Changing a nanobody against a HigA family antidote protein

The target is a bacterial addiction module antidote protein of the HigA family.

Target sequence: MEKLRNITPGEILLEEFLIPLEISQYRLSKDLEIPQTRVSEIIKGNRRISADTAVRLSAYFGNSAKFWLGLQDDYDIENEMSEKSNEVKRIIRIRKVKEKIKTANDEIF

Starting nanobody, numbered sequentially along the chain: QLQLVESGGGLVQAGGSMRLSCAASRNIGEFWIGWHRQAPGKQRELVAKILFSLAFYADSVKGRFTISRDNTKNTVYLQMNSLKVEDTAVYYCAARDQSSGSEYWGQGTQVTVSS

Here is the predicted structure of the unmutated complex.
Amino acid sequence: MEKLRNITPGEILLEEFLIPLEISQYRLSKDLEIPQTRVSEIIKGNRRISADTAVRLSAYFGNSAKFWLGLQDDYDIENEMSEKSNEVKRIIRIRKVKEKIKTANDEIF
Amino acid sequence: QLQLVESGGGLVQAGGSMRLSCAASRNIGEFWIGWHRQAPGKQRELVAKILFSLAFYADSVKGRFTISRDNTKNTVYLQMNSLKVEDTAVYYCAARDQSSGSEYWGQGTQVTVSS
């Protein structure tokens, strides 16, 4: 299966909000009342969107804070699945063994 | 609750073009919308997805398929050009709500590419 690249929440913020609305990173930082370095690090993909930032973005753009947190969650989960694929496979194997034992016991009863 | 209805599938000759449509029952502005396909005996695979104006494609369809959206109609399109026999599959429209993690699927539409 071909894999699409993992897009950061900062790319969405820049490409689909700031650029189309002609909002600079500086103006965003002033309007959100957060440090400009936090905005720039998020845009570069070097800082995650916290709940605090998500609420401020939500208030500013009029969408839900869960939209921003959801973008962050998807990014984080995809990275973890890529980094920890062997560990995840081992855990899945444990669950499937336990499911087989439970099913056999249910059939006896 | 979101309903997705696909249309536009059918029979087409190799080298031809076809446009699929996916009509949503409500506003999908903040959703990832994707087209998946499943050929007989194969696993379902994502071929294209779009969020706002950002579109992404599987390498097997890059340059031949274009995903687009019309927000006034709550509809997403898949324009398929230079079709190949290996593009034959059932095509499914899917939506993912980023805020809840919920996924919604259409019923699928058959695309058959003949040589």

All structures and binding outcomes here are computed predictions, and none has been measured.

Trial 1 makes L54I+Q98I, in the binder's CDR2 and CDR3 loops, and the pair is predicted to favor binding strongly. Q98 lies against target F67 and L71 and hydrogen bonds to target D74; I98 gives up that bond and adds target G70 to its packing. I54 loses a backbone hydrogen bond to target E16 but reaches target I7 and I12. The pose also shifts, and neither mutation can yet take the credit. Both enter the running best.

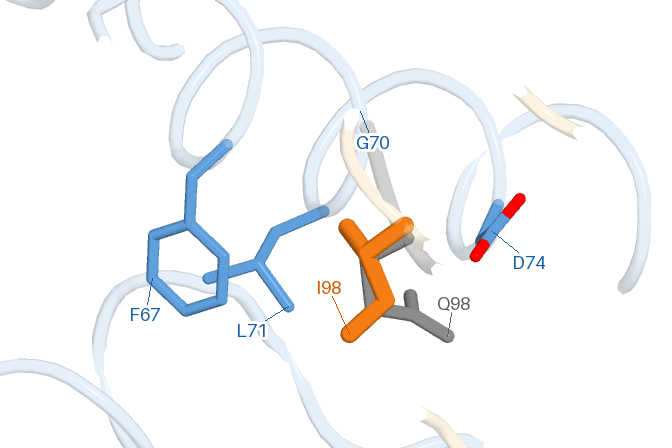
Q98I beside target F67, G70, L71 and D74, with the old side chain gray, the new one orange and target residues blue. The close-ups each come from a single predicted structure, whose polar contacts are dashed; the text follows the consensus of the predictions, so the two can differ.

Trial 2 makes the reversal I98Q, and the modelled interaction is severely undermined. With isoleucine gone from target F67, G70 and L71, the binder can no longer be placed reliably. This points to Q98I as the source of the earlier gain, probably because this nonpolar helix surface suits a hydrocarbon better than an amide.

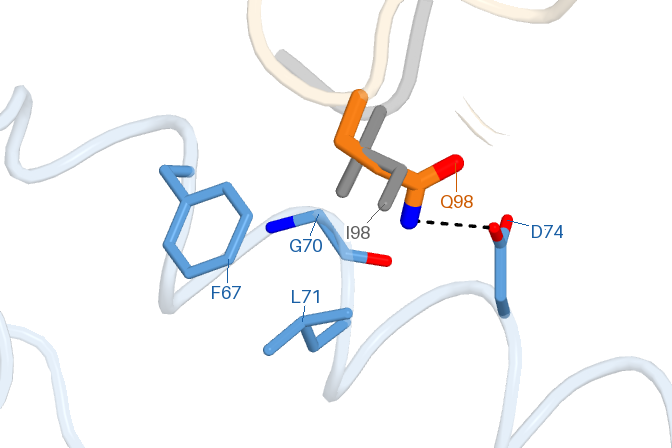
I98Q beside target F67, G70, L71 and D74.

With I98R in trial 3, predicted affinity falls sharply. Arginine might seem a natural partner for nearby target D74, but no dependable binding arrangement emerges. A charge at this position likely fits the nonpolar patch poorly, as glutamine's polar tip does.

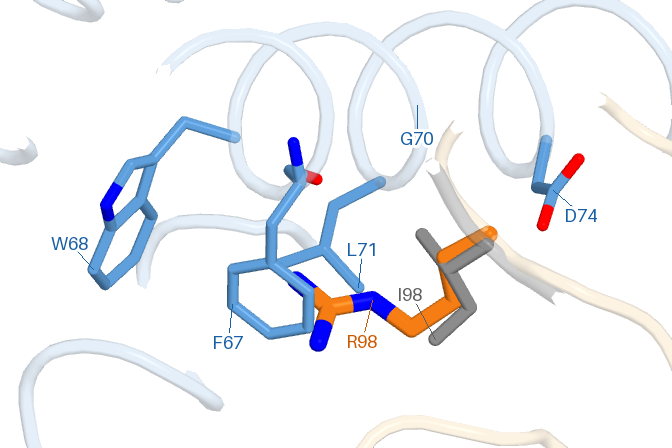
I98R laid onto the earlier design's pose, near target F67, G70, L71 and D74.

Taken on its own in trial 4, E30P in CDR1 is predicted to disfavor binding. Proline still rests against target F67 but cannot make glutamate's hydrogen bond to target N63. The cost may come from that lost bond or from proline's restriction of the loop backbone.

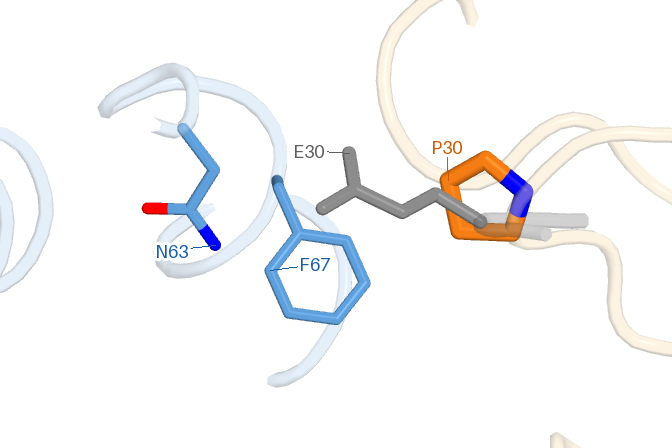
E30P beside target N63 and F67.

Once S99G is made in CDR3 in trial 5, the computed interaction is weakened. Serine hydrogen bonds to target S64 and the backbone of target F67, and leans on target K66, whereas glycine only grazes K66 and F67. Other contacts change too, including the loss of a salt bridge between binder K49 and target E78. The serine hydroxyl plausibly anchors the loop next to binder I98.

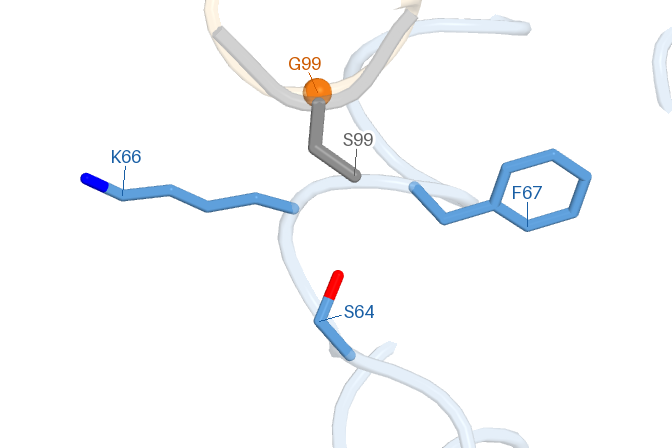
S99G beside target S64, K66 and F67.

With the reversal I54L in trial 6, predicted affinity rises. Leucine stays against target I12 and E16 and trades target I7 for E15. Isoleucine branches right next to the backbone, which may sit less comfortably in this part of CDR2. The mutation is kept, so the running best now differs from the start only by Q98I.

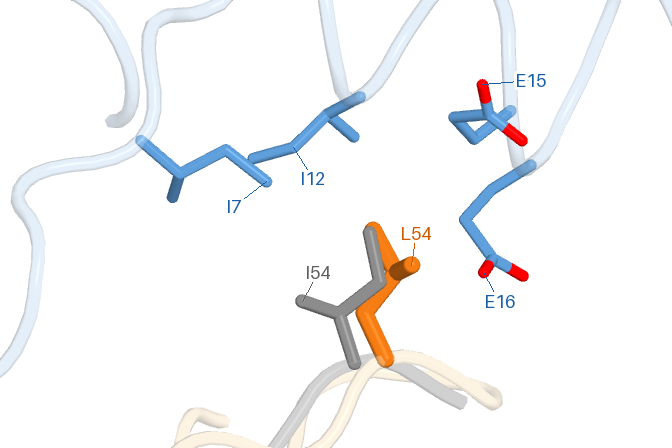
I54L beside target I7, I12, E15 and E16.

In trial 7, R96K in CDR3 appears binding-neutral in the prediction. Lysine loses arginine's packing against target D74 but keeps the salt bridge, suggesting that the positive charge matters more than the group carrying it. The running best retains R96.

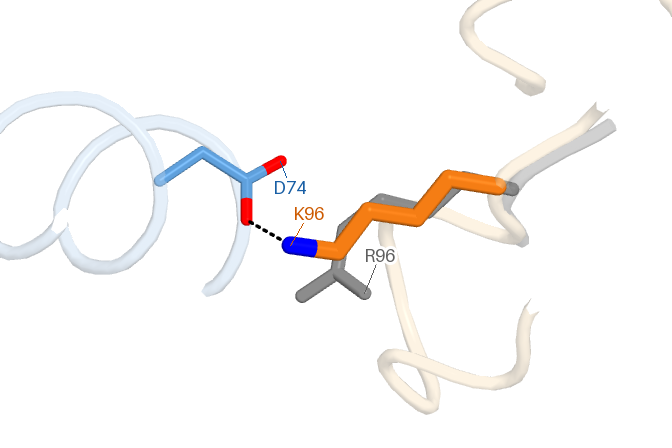
R96K beside target D74.

Once Y57A is made in CDR2 in trial 8, the modelled interaction is about as strong as in the running best. Tyrosine and alanine each only brush target L4, so the ring seems to add little to the interface. The mutation is not carried forward.

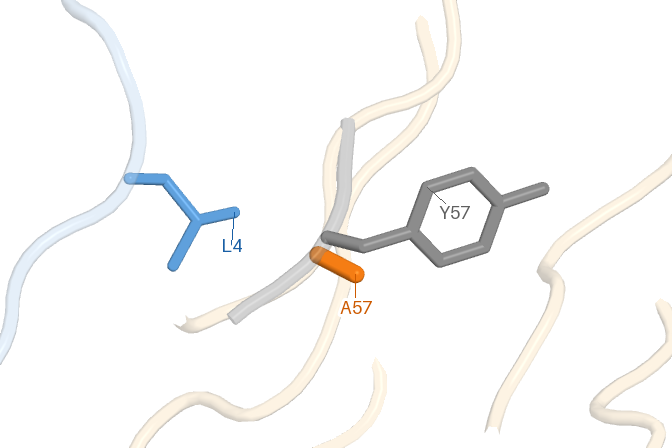
Y57A beside target L4.

With L54F in trial 9, predicted affinity stays about where it was. The pose shifts, and phenylalanine adds target I7 and E11 to leucine's contacts with I12, E15 and E16. A wider footprint need not bring a gain, and the contacts do not explain why it brings none here. The binder keeps L54.

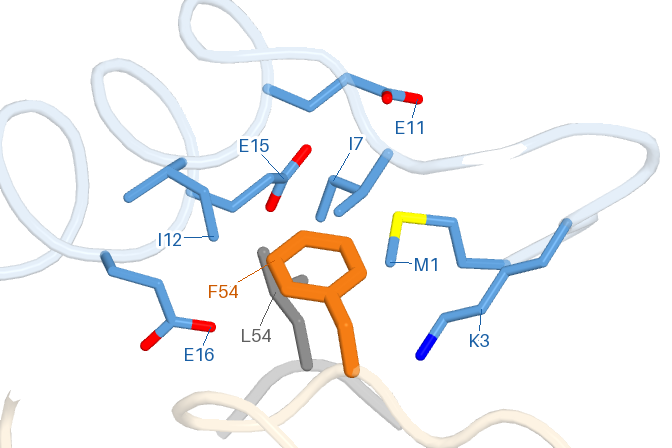
L54F among target I7, E11, I12, E15 and E16.

Trial 10 combines E30I+I98R, which is predicted to disfavor binding strongly. The mutations remove the group that bonds to target N63 and put a charge at the position facing target F67, G70 and L71, and the binder's placement becomes uncertain. I98R was already very damaging alone, so this says little about E30I.

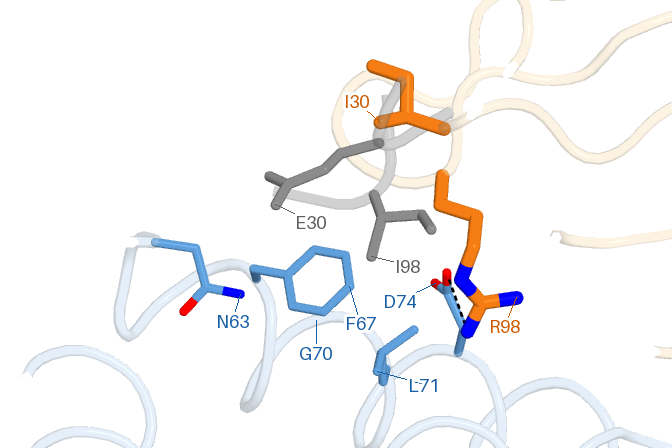
E30I+I98R near target N63, F67, G70, L71 and D74.

Once L51I is made in CDR2 in trial 11, the computed interaction is essentially preserved. Both isomers rest on target I12, which apparently accepts either nonpolar shape. L51 stays in the running best.

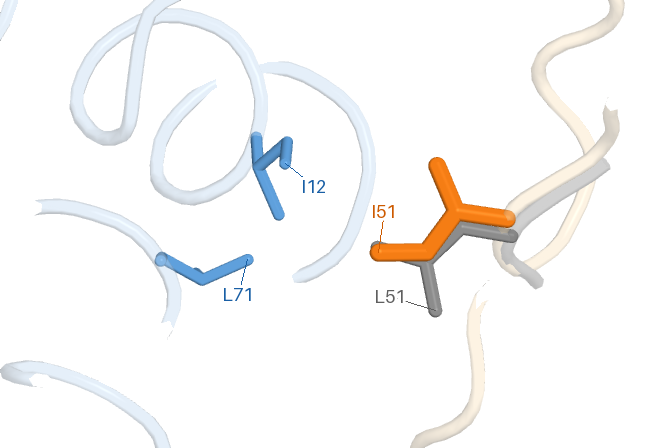
L51I beside target I12 and L71.

With E30I+F52R in trial 12, predicted affinity drops steeply. In the running best, F52 in CDR2 lies against target E16, F17 and F67, while E30 also touches F67 and bonds to target N63. The variant has no trustworthy pose, and this trial alone cannot divide the loss between the mutations.

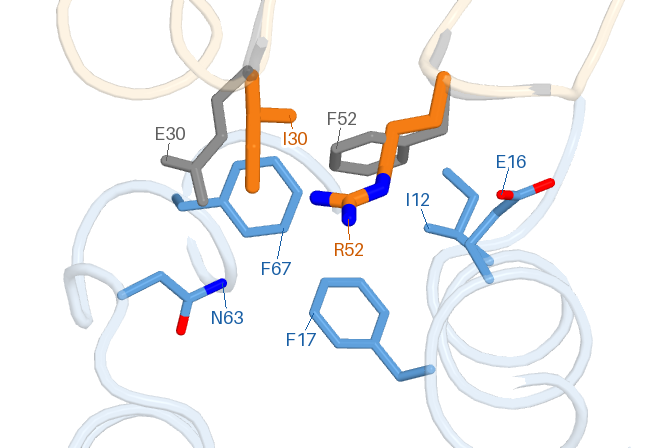
E30I+F52R laid onto the earlier design's pose, near target E16, F17, N63 and F67.

Trial 13 pairs E30I+I98N, which is also predicted to disfavor binding heavily. Again the binder cannot be positioned with confidence. A polar asparagine facing target F67, G70 and L71 fits the pattern seen with glutamine and arginine, though E30I may share the blame.

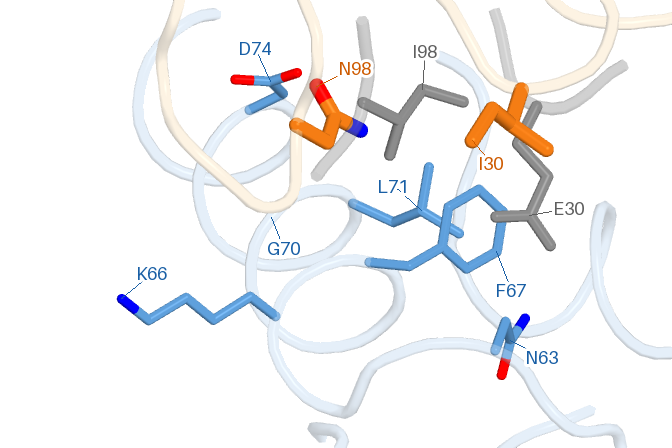
E30I+I98N near target N63, F67, G70 and L71.

Once F52R is made alone in trial 14, the modelled interaction is undermined. Arginine forms a salt bridge with target E16 and a hydrogen bond to its backbone, and still touches target F17. However, it leaves target F67, and binder E30 loses its bond to target N63. The new polar contacts apparently do not repay the lost aromatic packing. The drop is smaller than in trial 12, which suggests that E30I adds harm there.

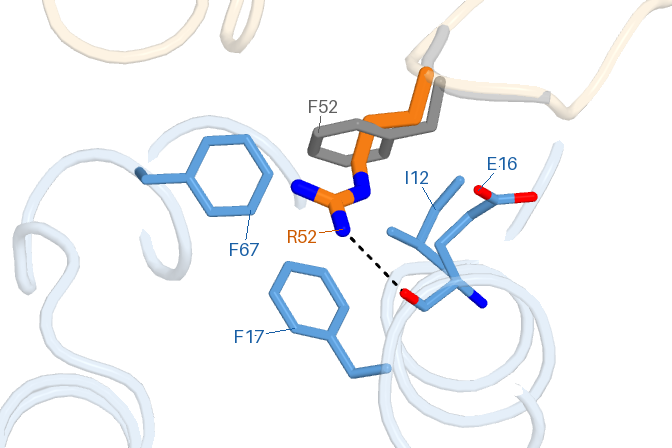
F52R beside target I12, E16, F17 and F67.

With S53T+S99G in trial 15, predicted affinity falls. In CDR2, threonine keeps serine's hydrogen bond to target E16 and adds packing and a backbone bond there. Glycine again gives up the bonds to target S64 and F67. Given trial 5, S99G is the likelier cause, and the effect of S53T alone remains unknown.

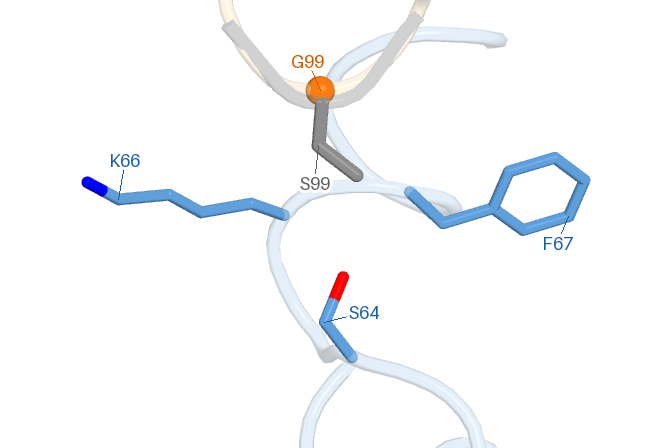
S99G beside target S64, K66 and F67.

Taken on its own in trial 16, A58L at the end of CDR2 is predicted to favor binding. Alanine touches only target E2, while leucine extends along E2, K3 and L4 in the target's N-terminal loop. Nearby, binder F56 exchanges target L4 for E11, and binder W32 meets target I12. The longer side chain probably covers surface that alanine cannot reach. A58L joins the running best.

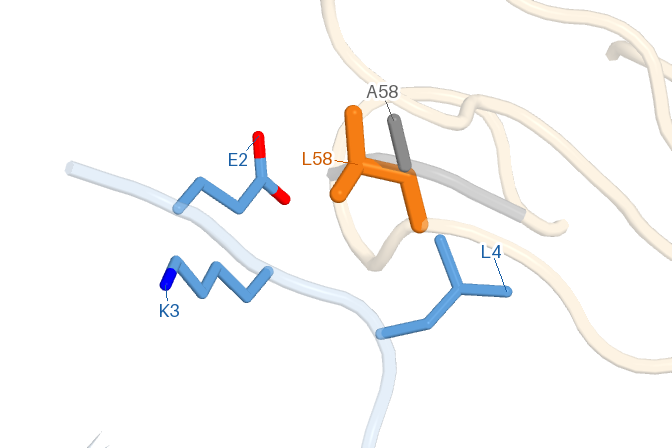
A58L beside target E2, K3 and L4.

Once F56L is made in CDR2 in trial 17, the computed interaction is about the same as in the running best. Leucine keeps contact with target I7 but lets go of R5 and E11. Binder L54 now also reaches target I7, and binder S53 gains a backbone hydrogen bond to target E16, which may compensate. F56 is retained.

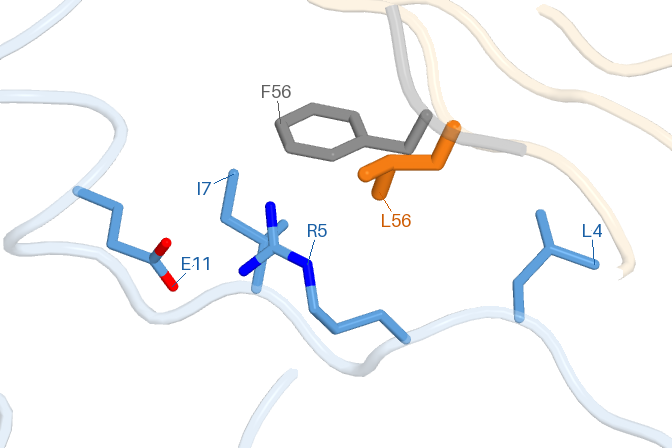
F56L beside target L4, R5, I7 and E11.

The best design overall is that of trial 16, carrying A58L+Q98I. It is predicted to bind far better than the start, and its interface is modelled with confidence.

Final sequence: QLQLVESGGGLVQAGGSMRLSCAASRNIGEFWIGWHRQAPGKQRELVAKILFSLAFYLDSVKGRFTISRDNTKNTVYLQMNSLKVEDTAVYYCAARDISSGSEYWGQGTQVTVSS

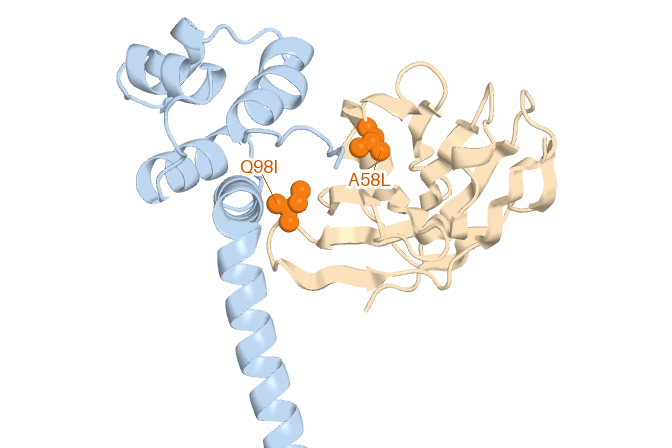
The final complex, with the target pale blue, the binder pale orange and the A58L and Q98I side chains as orange spheres.

Above all, the predictions favor a nonpolar side chain, here isoleucine, at binder position 98 against target F67, G70 and L71. They also favor leucine over alanine at 58, along target E2 to L4, and phenylalanine over arginine at 52, against target F17 and F67. Around this packing they prefer to keep the hydrogen bonds from binder E30 to target N63 and from binder S99 to target S64 and F67.

There is predicted latitude elsewhere in the binder: leucine or phenylalanine at 54 and 56, leucine or isoleucine at 51, tyrosine or alanine at 57, and arginine or lysine at 96, opposite target D74. The predictions argue against polar or charged residues at 98, arginine at 52, glycine at 99, isoleucine at 54, and proline or probably isoleucine at 30. Where the binder meets target F67 through positions 52 and 98, they favor keeping nonpolar packing over reaching for a nearby acidic residue.